The target is archaeal 50S ribosomal protein L29, possibly a single domain of it: MALSKETKEEVQKNLEKQITELSKQELKELLLINTYKLALVRSQLEAISDILIKKKLTTYEEVWKKTNENFKESTI

The starting design is a 93-residue minibinder: SVEELQRRVLSALPSAGNPNLAALLARYLERIENASSDEDARRIFRQGSIAASGYAILKLAGPRNPDIRDKVFAFLVRELGSEEAEDILSRAQ

Structure prediction before any mutation:
Amino acid sequence: MALSKETKEEVQKNLEKQITELSKQELKELLLINTYKLALVRSQLEAISDILIKKKLTTYEEVWKKTNENFKESTI
Amino acid sequence: SVEELQRRVLSALPSAGNPNLAALLARYLERIENASSDEDARRIFRQGSIAASGYAILKLAGPRNPDIRDKVFAFLVRELGSEEAEDILSRAQ
Repeated sequence: MALSKETKEEVQKNLEKQITELSKQELKELLLINTYKLALVRSQLEAISDILIKKKLTTYEEVWKKTNENFKESTI
Repeated sequence: SVEELQRRVLSALPSAGNPNLAALLARYLERIENASSDEDARRIFRQGSIAASGYAILKLAGPRNPDIRDKVFAFLVRELGSEEAEDILSRAQ
């Protein structure tokens, strides 16, 4: 179920409050963890895309077209 | 410690050993450590998050998707400045 506008605004406000309370050390830890989580997800997506393209089941254009369609249908 | 956490994450994420990603991350971690105030540290954290996200999208899209590359690059220029955006784009190539 997609978040309502009010819920999304409340979540963002809570996240901003949490960041305001973090020390330098906690900010460094969060940036480190989030950066490596992004790298892991990117690598998995690249691997899946490469396998599908090698097998001629899709193209990079097709993957990005579908990604854009899915993102537009998401009501984050 | 952050050094201990960094070692554990790097050993658990094989692709995290990419020198361009590691250098980008280290730069923002150093900037946070050297921040003169908590407010500056939070601002640098947001900049580092933008840089990491931009790197990831540019790396994923690659040279085959110039429309996305150009949009992400324009965003990075707006948020981080042209010099930093050019560096991130270069690292993702």

The site is helical. At one end, binder L25, L29, I32 and F45 cover a largely hydrophobic stretch around target L27, L30, L31 and L32. Binder helix 3 continues past target T35 and R42, and the following loop and helix 4 reach target Y60 and W64.

All structures and outcomes here are computed predictions, and none has been tested by experiment. Each variant is compared with the reference, the best design so far. Residues belong to the binder unless marked as the target's.

## Variant 1

Q: What do A56->E in helix 3 and I68->V in helix 4 do to the starting design?

A: They are predicted to be beneficial, and this variant becomes the reference. A56 only grazes target R42, whereas E56 forms a salt bridge with it and lies against target L38 and A39. V68 keeps the contact with target W64. The new charge pair is the likelier cause, though neither mutation is tested alone.

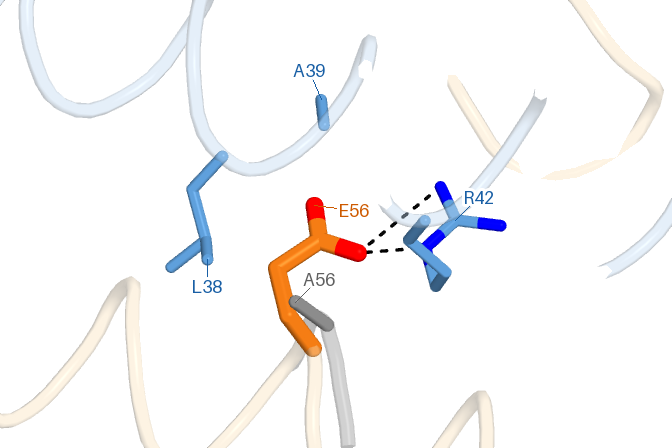
A56->E beside target L38, A39 and R42, with the old side chain gray, the new one orange and the target's residues blue. Here and below, any dashes link polar atoms that lie close in one sampled model; a bond that most other predictions lack is treated as absent in the text.

## Variant 2

Q: How does the design fare with N34->E in helix 2 and A41->L in helix 3?

A: The pair is predicted to be strongly deleterious. Both original residues lightly touch target K24, and A41 also brushes target L27. The variant cannot be placed reliably on the target. Leucine may be too bulky here, but such faint contacts leave the cause open.

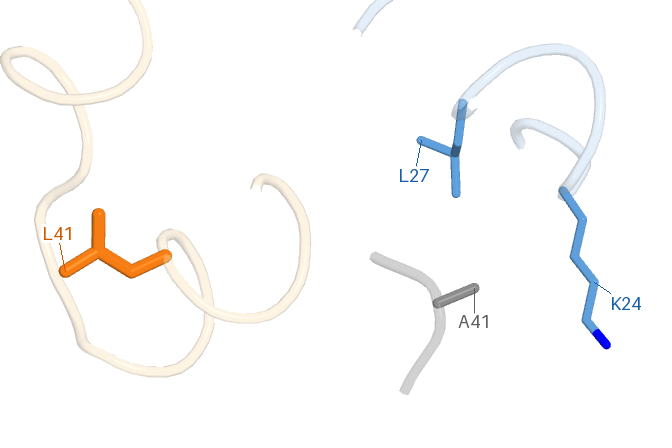
A41->L near target K24 and L27, with the variant overlaid on the reference pose.

## Variant 3

Q: What follows from I32->R in helix 2 and N65->E in the loop after helix 3?

A: A strongly deleterious effect is predicted, with no dependable binding mode. In the reference, I32 rests against target K24 and K28, and N65 against target W64. Arginine would put positive charge between lysines, whose hydrocarbon stems probably suit isoleucine better.

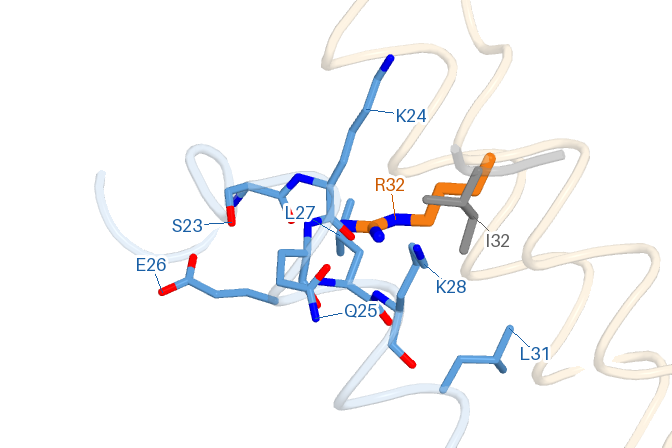
I32->R among target K24, L27, K28 and L31, with the variant overlaid on the reference pose.

## Variant 4

Q: What happens with F45->D in helix 3 and N65->L in the loop?

A: This variant is predicted to be strongly deleterious. F45 normally sits against target L27, L30 and L31, and N65 against target W64, but the variant's placement is uncertain. Burying a carboxylate among leucines is costly, which makes D45 the main suspect.

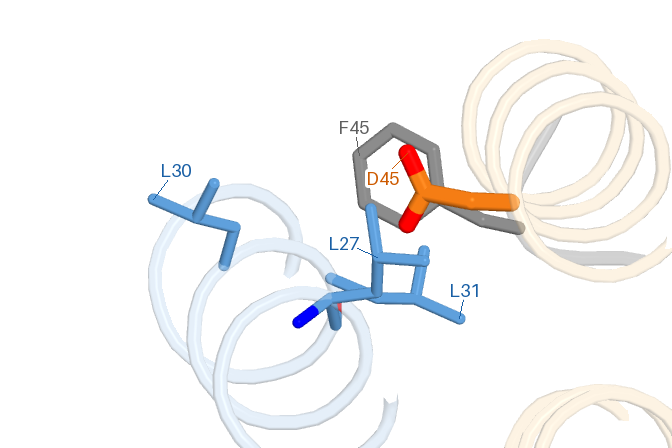
F45->D beside target L27, L30 and L31.

## Variant 5

Q: What is the effect of S53->N and K59->E, both in helix 3?

A: Together they are predicted to be deleterious. N53 makes fuller contact with target L38, and E59 adds a salt bridge to target R42, which K59 only lies against. However, E56 loses its packing against that arginine. The glutamates may compete for one partner, so an extra salt bridge need not help.

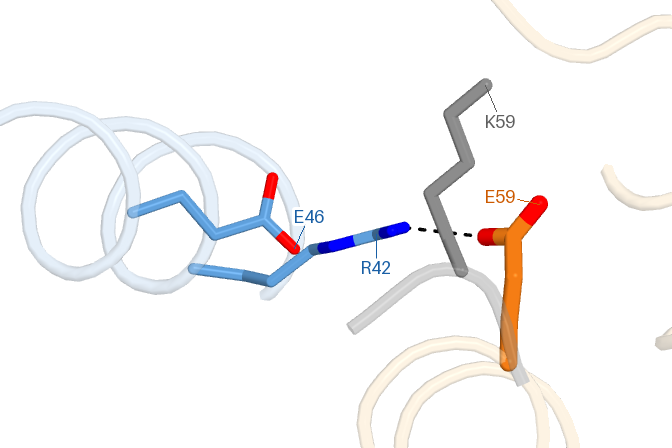
K59->E near target R42 and E46.

## Variant 6

Q: How do E56->A in helix 3 and N65->S in the loop compare with the reference?

A: They are predicted to be deleterious. Alanine gives up the salt bridge to target R42 and the contacts with target L38 and A39. S65 trades contact with target W64 for a hydrogen bond to target N68, which apparently does not compensate.

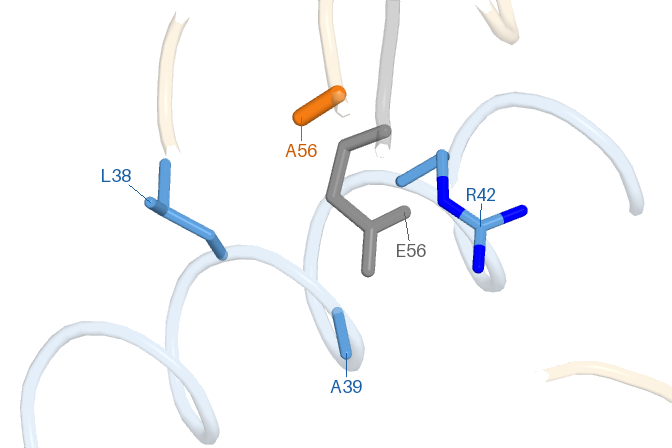
E56->A beside target L38, A39 and R42.

## Variant 7

Q: What comes of L10->E in helix 1 with E56->K in helix 3?

A: The combination is predicted to be strongly deleterious, and no convincing complex emerges. Lysine replaces the salt-bridge partner of target R42 with a like charge, probably causing repulsion. L10 has no consistent target contact, so any harm there might act through the binder's own fold.

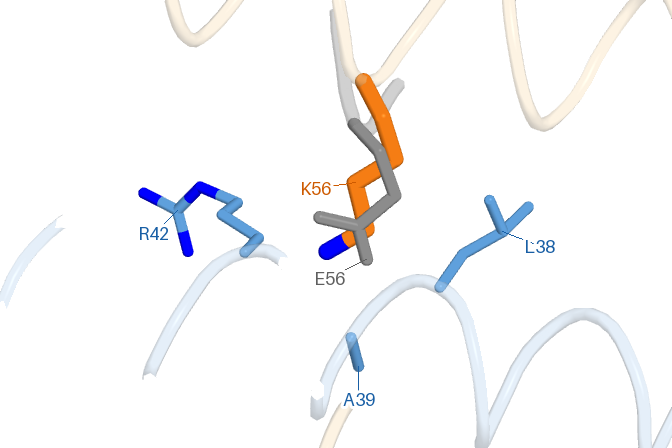
E56->K beside target L38, A39 and R42.

## Variant 8

Q: What if A61->F in helix 3 accompanies V68->A and K71->Q in helix 4?

A: The set is predicted to be beneficial and becomes the reference. A61 touches target W64 and has a backbone hydrogen bond with target Y60, while F61 spreads across target Y60, V63 and W64. A68 still meets target W64, now joined by Q71 and I57, and L60 gains target L45 and E46. An aromatic ring plausibly suits this patch, with the smaller A68 making room, but the contributions cannot be separated.

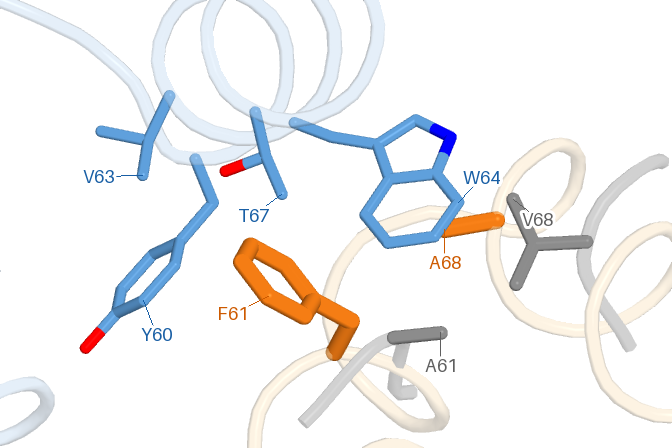
A61->F and V68->A near target Y60, V63, W64 and T67.

## Variant 9

Q: How does the design respond to A52->V and I57->P in helix 3?

A: These mutations are predicted to be beneficial, and both are carried forward. V52 contacts target T35 as alanine does, perhaps more snugly. P57 gives up isoleucine's contact with target W64, and L13 loses target Y36. Since proline also tends to disrupt helices, the gain is not readily explained.

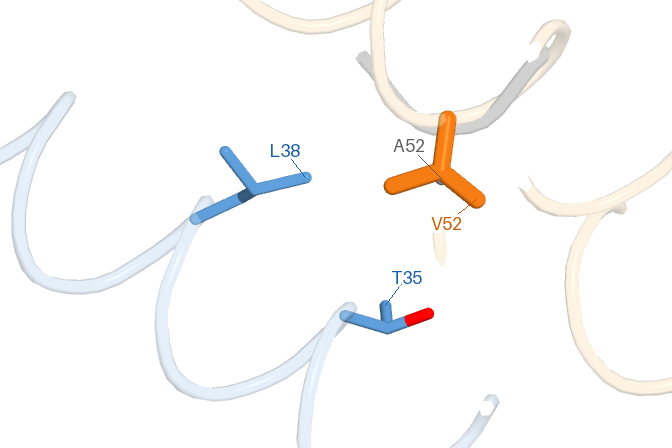
A52->V beside target T35 and L38.

## Variant 10

Q: What results from S53->A and F61->K in helix 3, plus Q71->K in helix 4?

A: The result is predicted to be strongly deleterious. K61 finds a salt bridge with target D50 but gives up the ring's packing against target V63 and W64. K71 leaves target W64 and N68 for target F71, and A68 also loses target W64. Position 53 still only skims target L38. New polar contacts seem a poor exchange for covering the aromatic patch.

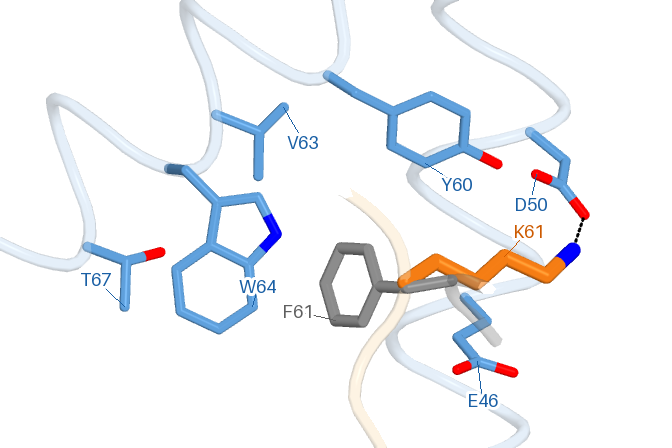
F61->K among target E46, D50, Y60, V63 and W64.

## Variant 11

Q: What do Q6->F in helix 1 and L25->N in helix 2 do?

A: They are predicted to be strongly deleterious, leaving the binder without a reliable position. In the reference, Q6 touches target L32, and L25 nestles against target L31, L32 and T35. Polar asparagine is probably a poor match for that surface, although F6 may contribute.

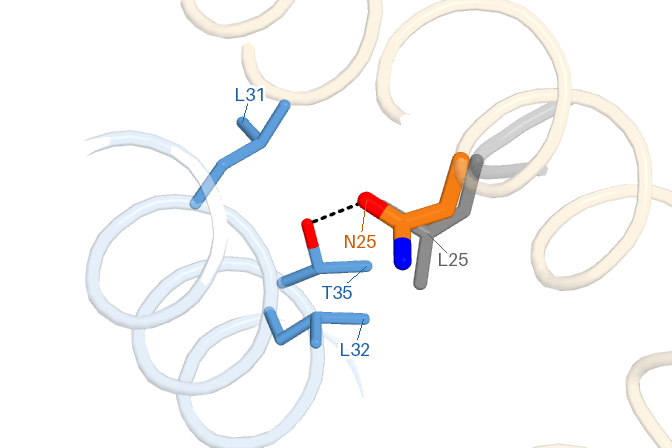
L25->N beside target L31, L32 and T35.

## Variant 12

Q: How do F45->V in helix 3, N65->I in the loop and A68->T in helix 4 fare?

A: A strongly deleterious outcome is predicted, and the bound arrangement is unresolved. Valine is hydrophobic but may be too short to replace F45 against target L27, L30 and L31. N65 and A68 both border target W64, so their replacements could also matter.

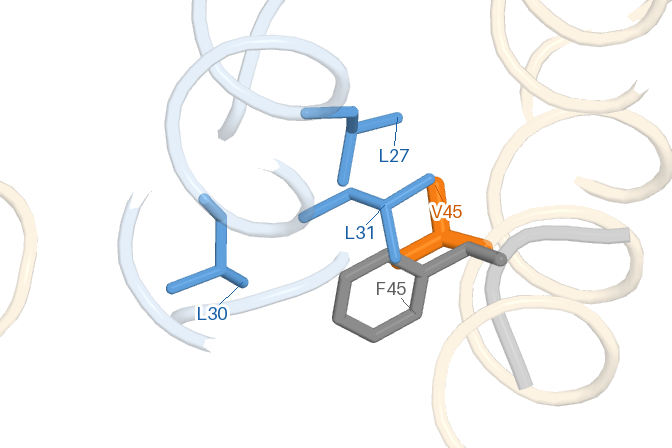
F45->V beside target L27, L30 and L31.

## Variant 13

Q: What happens when E56->A in helix 3 is paired with Q71->K in helix 4?

A: The pairing is predicted to be strongly deleterious. A56 cannot form the salt bridge to target R42, and K71 loses glutamine's contact with target W64 and hydrogen bond to target N68. L60 also slips from target R42 and F61 from target Y60, suggesting wider loosening.

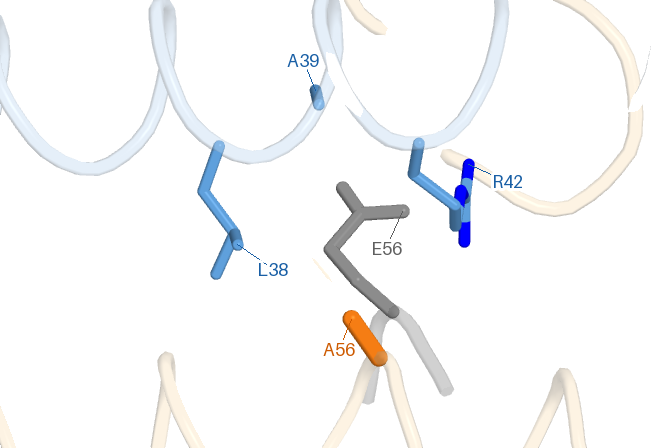
E56->A near target L38, A39 and R42.

## Variant 14

Q: What is expected from E33->T in helix 2, F61->R in helix 3 and A68->V in helix 4?

A: This set is predicted to be deleterious. T33 replaces a salt bridge to target K28 with a hydrogen bond and loses the backbone hydrogen bond with target K24. R61 hardly reaches target Y60 and leaves target V63 and W64, although V68 stays on that tryptophan. Losing either the charge pair or the ring could be responsible.

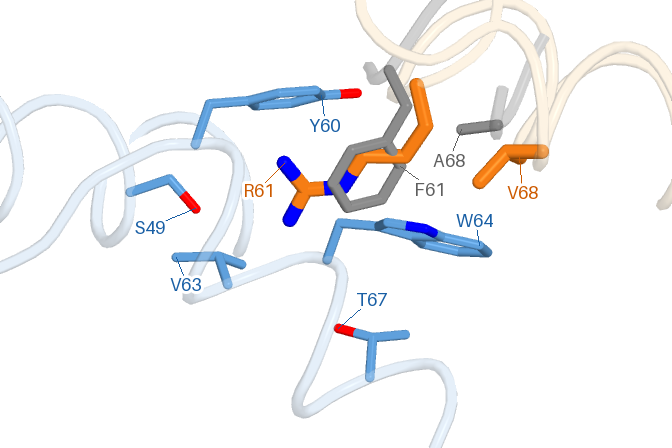
F61->R and A68->V near target Y60, V63 and W64.

## Variant 15

Q: What about I32->R with N34->Q, both in helix 2?

A: They are predicted to be strongly deleterious, with no trustworthy placement. N34 makes only glancing contact with target K24, whereas I32 lies along target K24 and K28. Variant 3 shares I32->R and the outcome, which points to arginine among these lysines without isolating it.

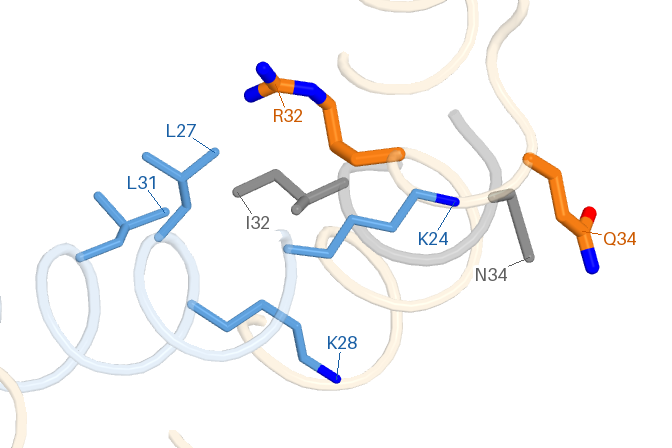
I32->R and N34->Q near target K24, L27, K28 and L31, with the variant overlaid on the reference pose.

## Variant 16

Q: How does E56->A in helix 3 fare alongside Q71->R in helix 4?

A: The variant is predicted to be strongly deleterious. A56 touches target R42 but offers no salt bridge. R71 gives up target W64 and N68 and sits near the like charge of target K72, where repulsion may add to the cost.

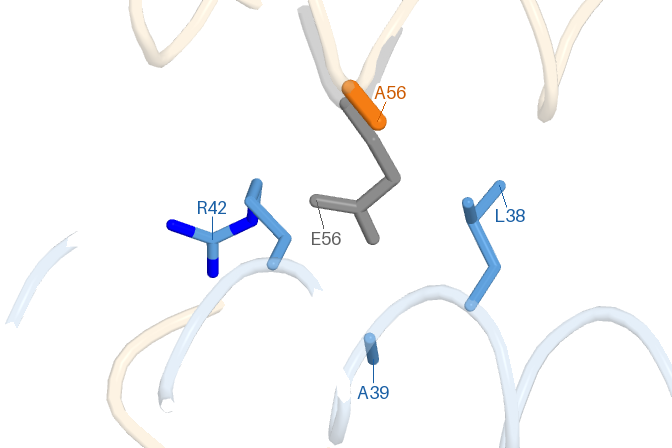
E56->A with target L38, A39 and R42.

## Variant 17

Q: What is the outcome of Q6->E in helix 1 with E56->A in helix 3?

A: It is predicted to be deleterious. E6 preserves the contact with target L32, but target R42 loses both its salt bridge to E56 and its contact with L60. The penalty is smaller than in variants 13 and 16, suggesting that replacing Q71 carries its own cost in those.

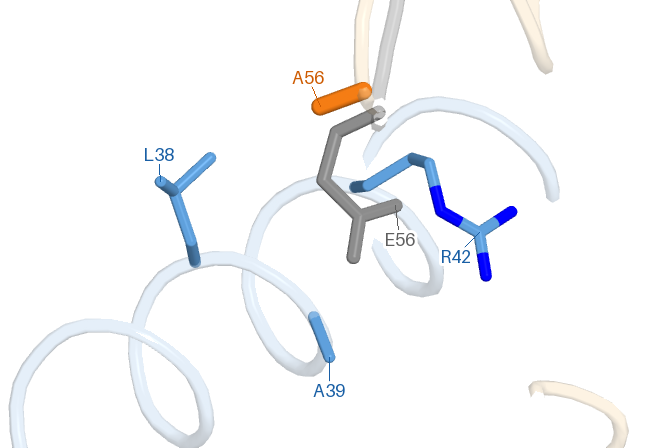
E56->A next to target L38, A39 and R42.

## Variant 18

Q: What follows from Q6->A in helix 1 and N65->V in the loop?

A: The pair is predicted to be beneficial and gives a new reference. Where N65 meets target W64, V65 also reaches target Y60 and E61. A6 retains little contact with target L32, and V2 and L5 lose contacts nearby. Broader nonpolar packing at the loop plausibly outweighs the losses in helix 1.

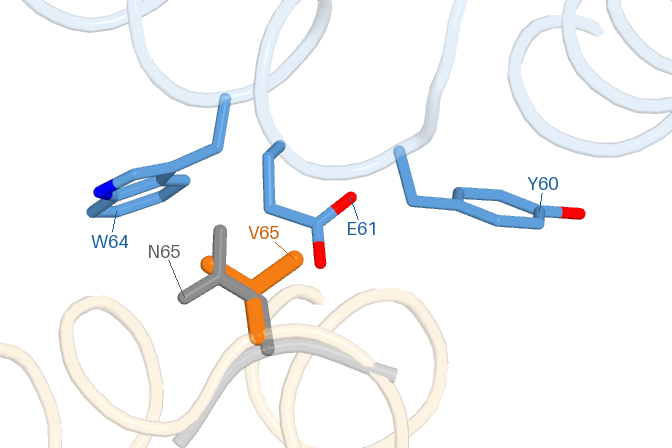
N65->V beside target Y60, E61 and W64.

## Variant 19

Q: What do F45->W and V52->Y in helix 3 do together with R64->H in the loop?

A: They are predicted to be strongly deleterious. W45 contacts the same target leucines as F45, and Y52 touches target L31 as well as T35. H64 keeps target Y60 but loses arginine's salt bridge to target E46. E56 also loses target A39 and Q71 loses target W64, so the larger rings may be shifting the binder.

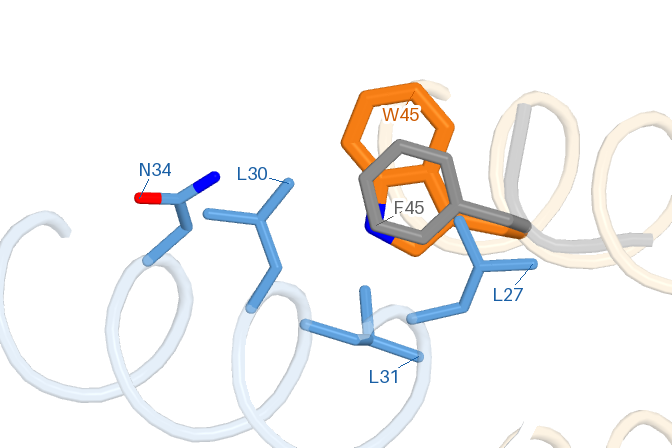
F45->W beside target L27, L30, L31 and N34.

## The resulting design

Variant 18 is the best overall, with a confidently modelled interface that is predicted to be far better than the starting one. Its net mutations are Q6->A, A52->V, A56->E, I57->P, A61->F, N65->V, I68->A and K71->Q.

Its sequence is: SVEELARRVLSALPSAGNPNLAALLARYLERIENASSDEDARRIFRQGSIAVSGYEPLKLFGPRVPDARDQVFAFLVRELGSEEAEDILSRAQ

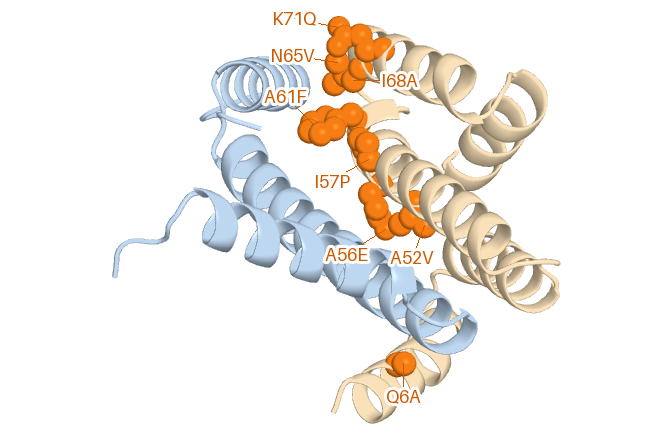
The final complex, with the target pale blue, the binder pale orange and side chains that differ from the start as orange spheres.

## What this target wants

Because mutations always come in groups, preferences at single positions are inferences. Along the target's leucine-rich stretch, the predictions favor fitted hydrophobic side chains: L25, I32 and F45, with V52 against target T35. They also favor complementary charges, most clearly E56 opposite target R42, and more tentatively E33 opposite target K28 and R64 opposite target E46. Around target Y60 and W64, they favor aromatic F61, compact nonpolar V65 and A68, and neutral Q71, which hydrogen bonds to target N68.

The predictions argue against positive charge at binder positions 32, 56, 61 and 71, against alanine at 56, and against polar side chains at 25 or 45. At 45, phenylalanine is also favored over both smaller valine and larger tryptophan.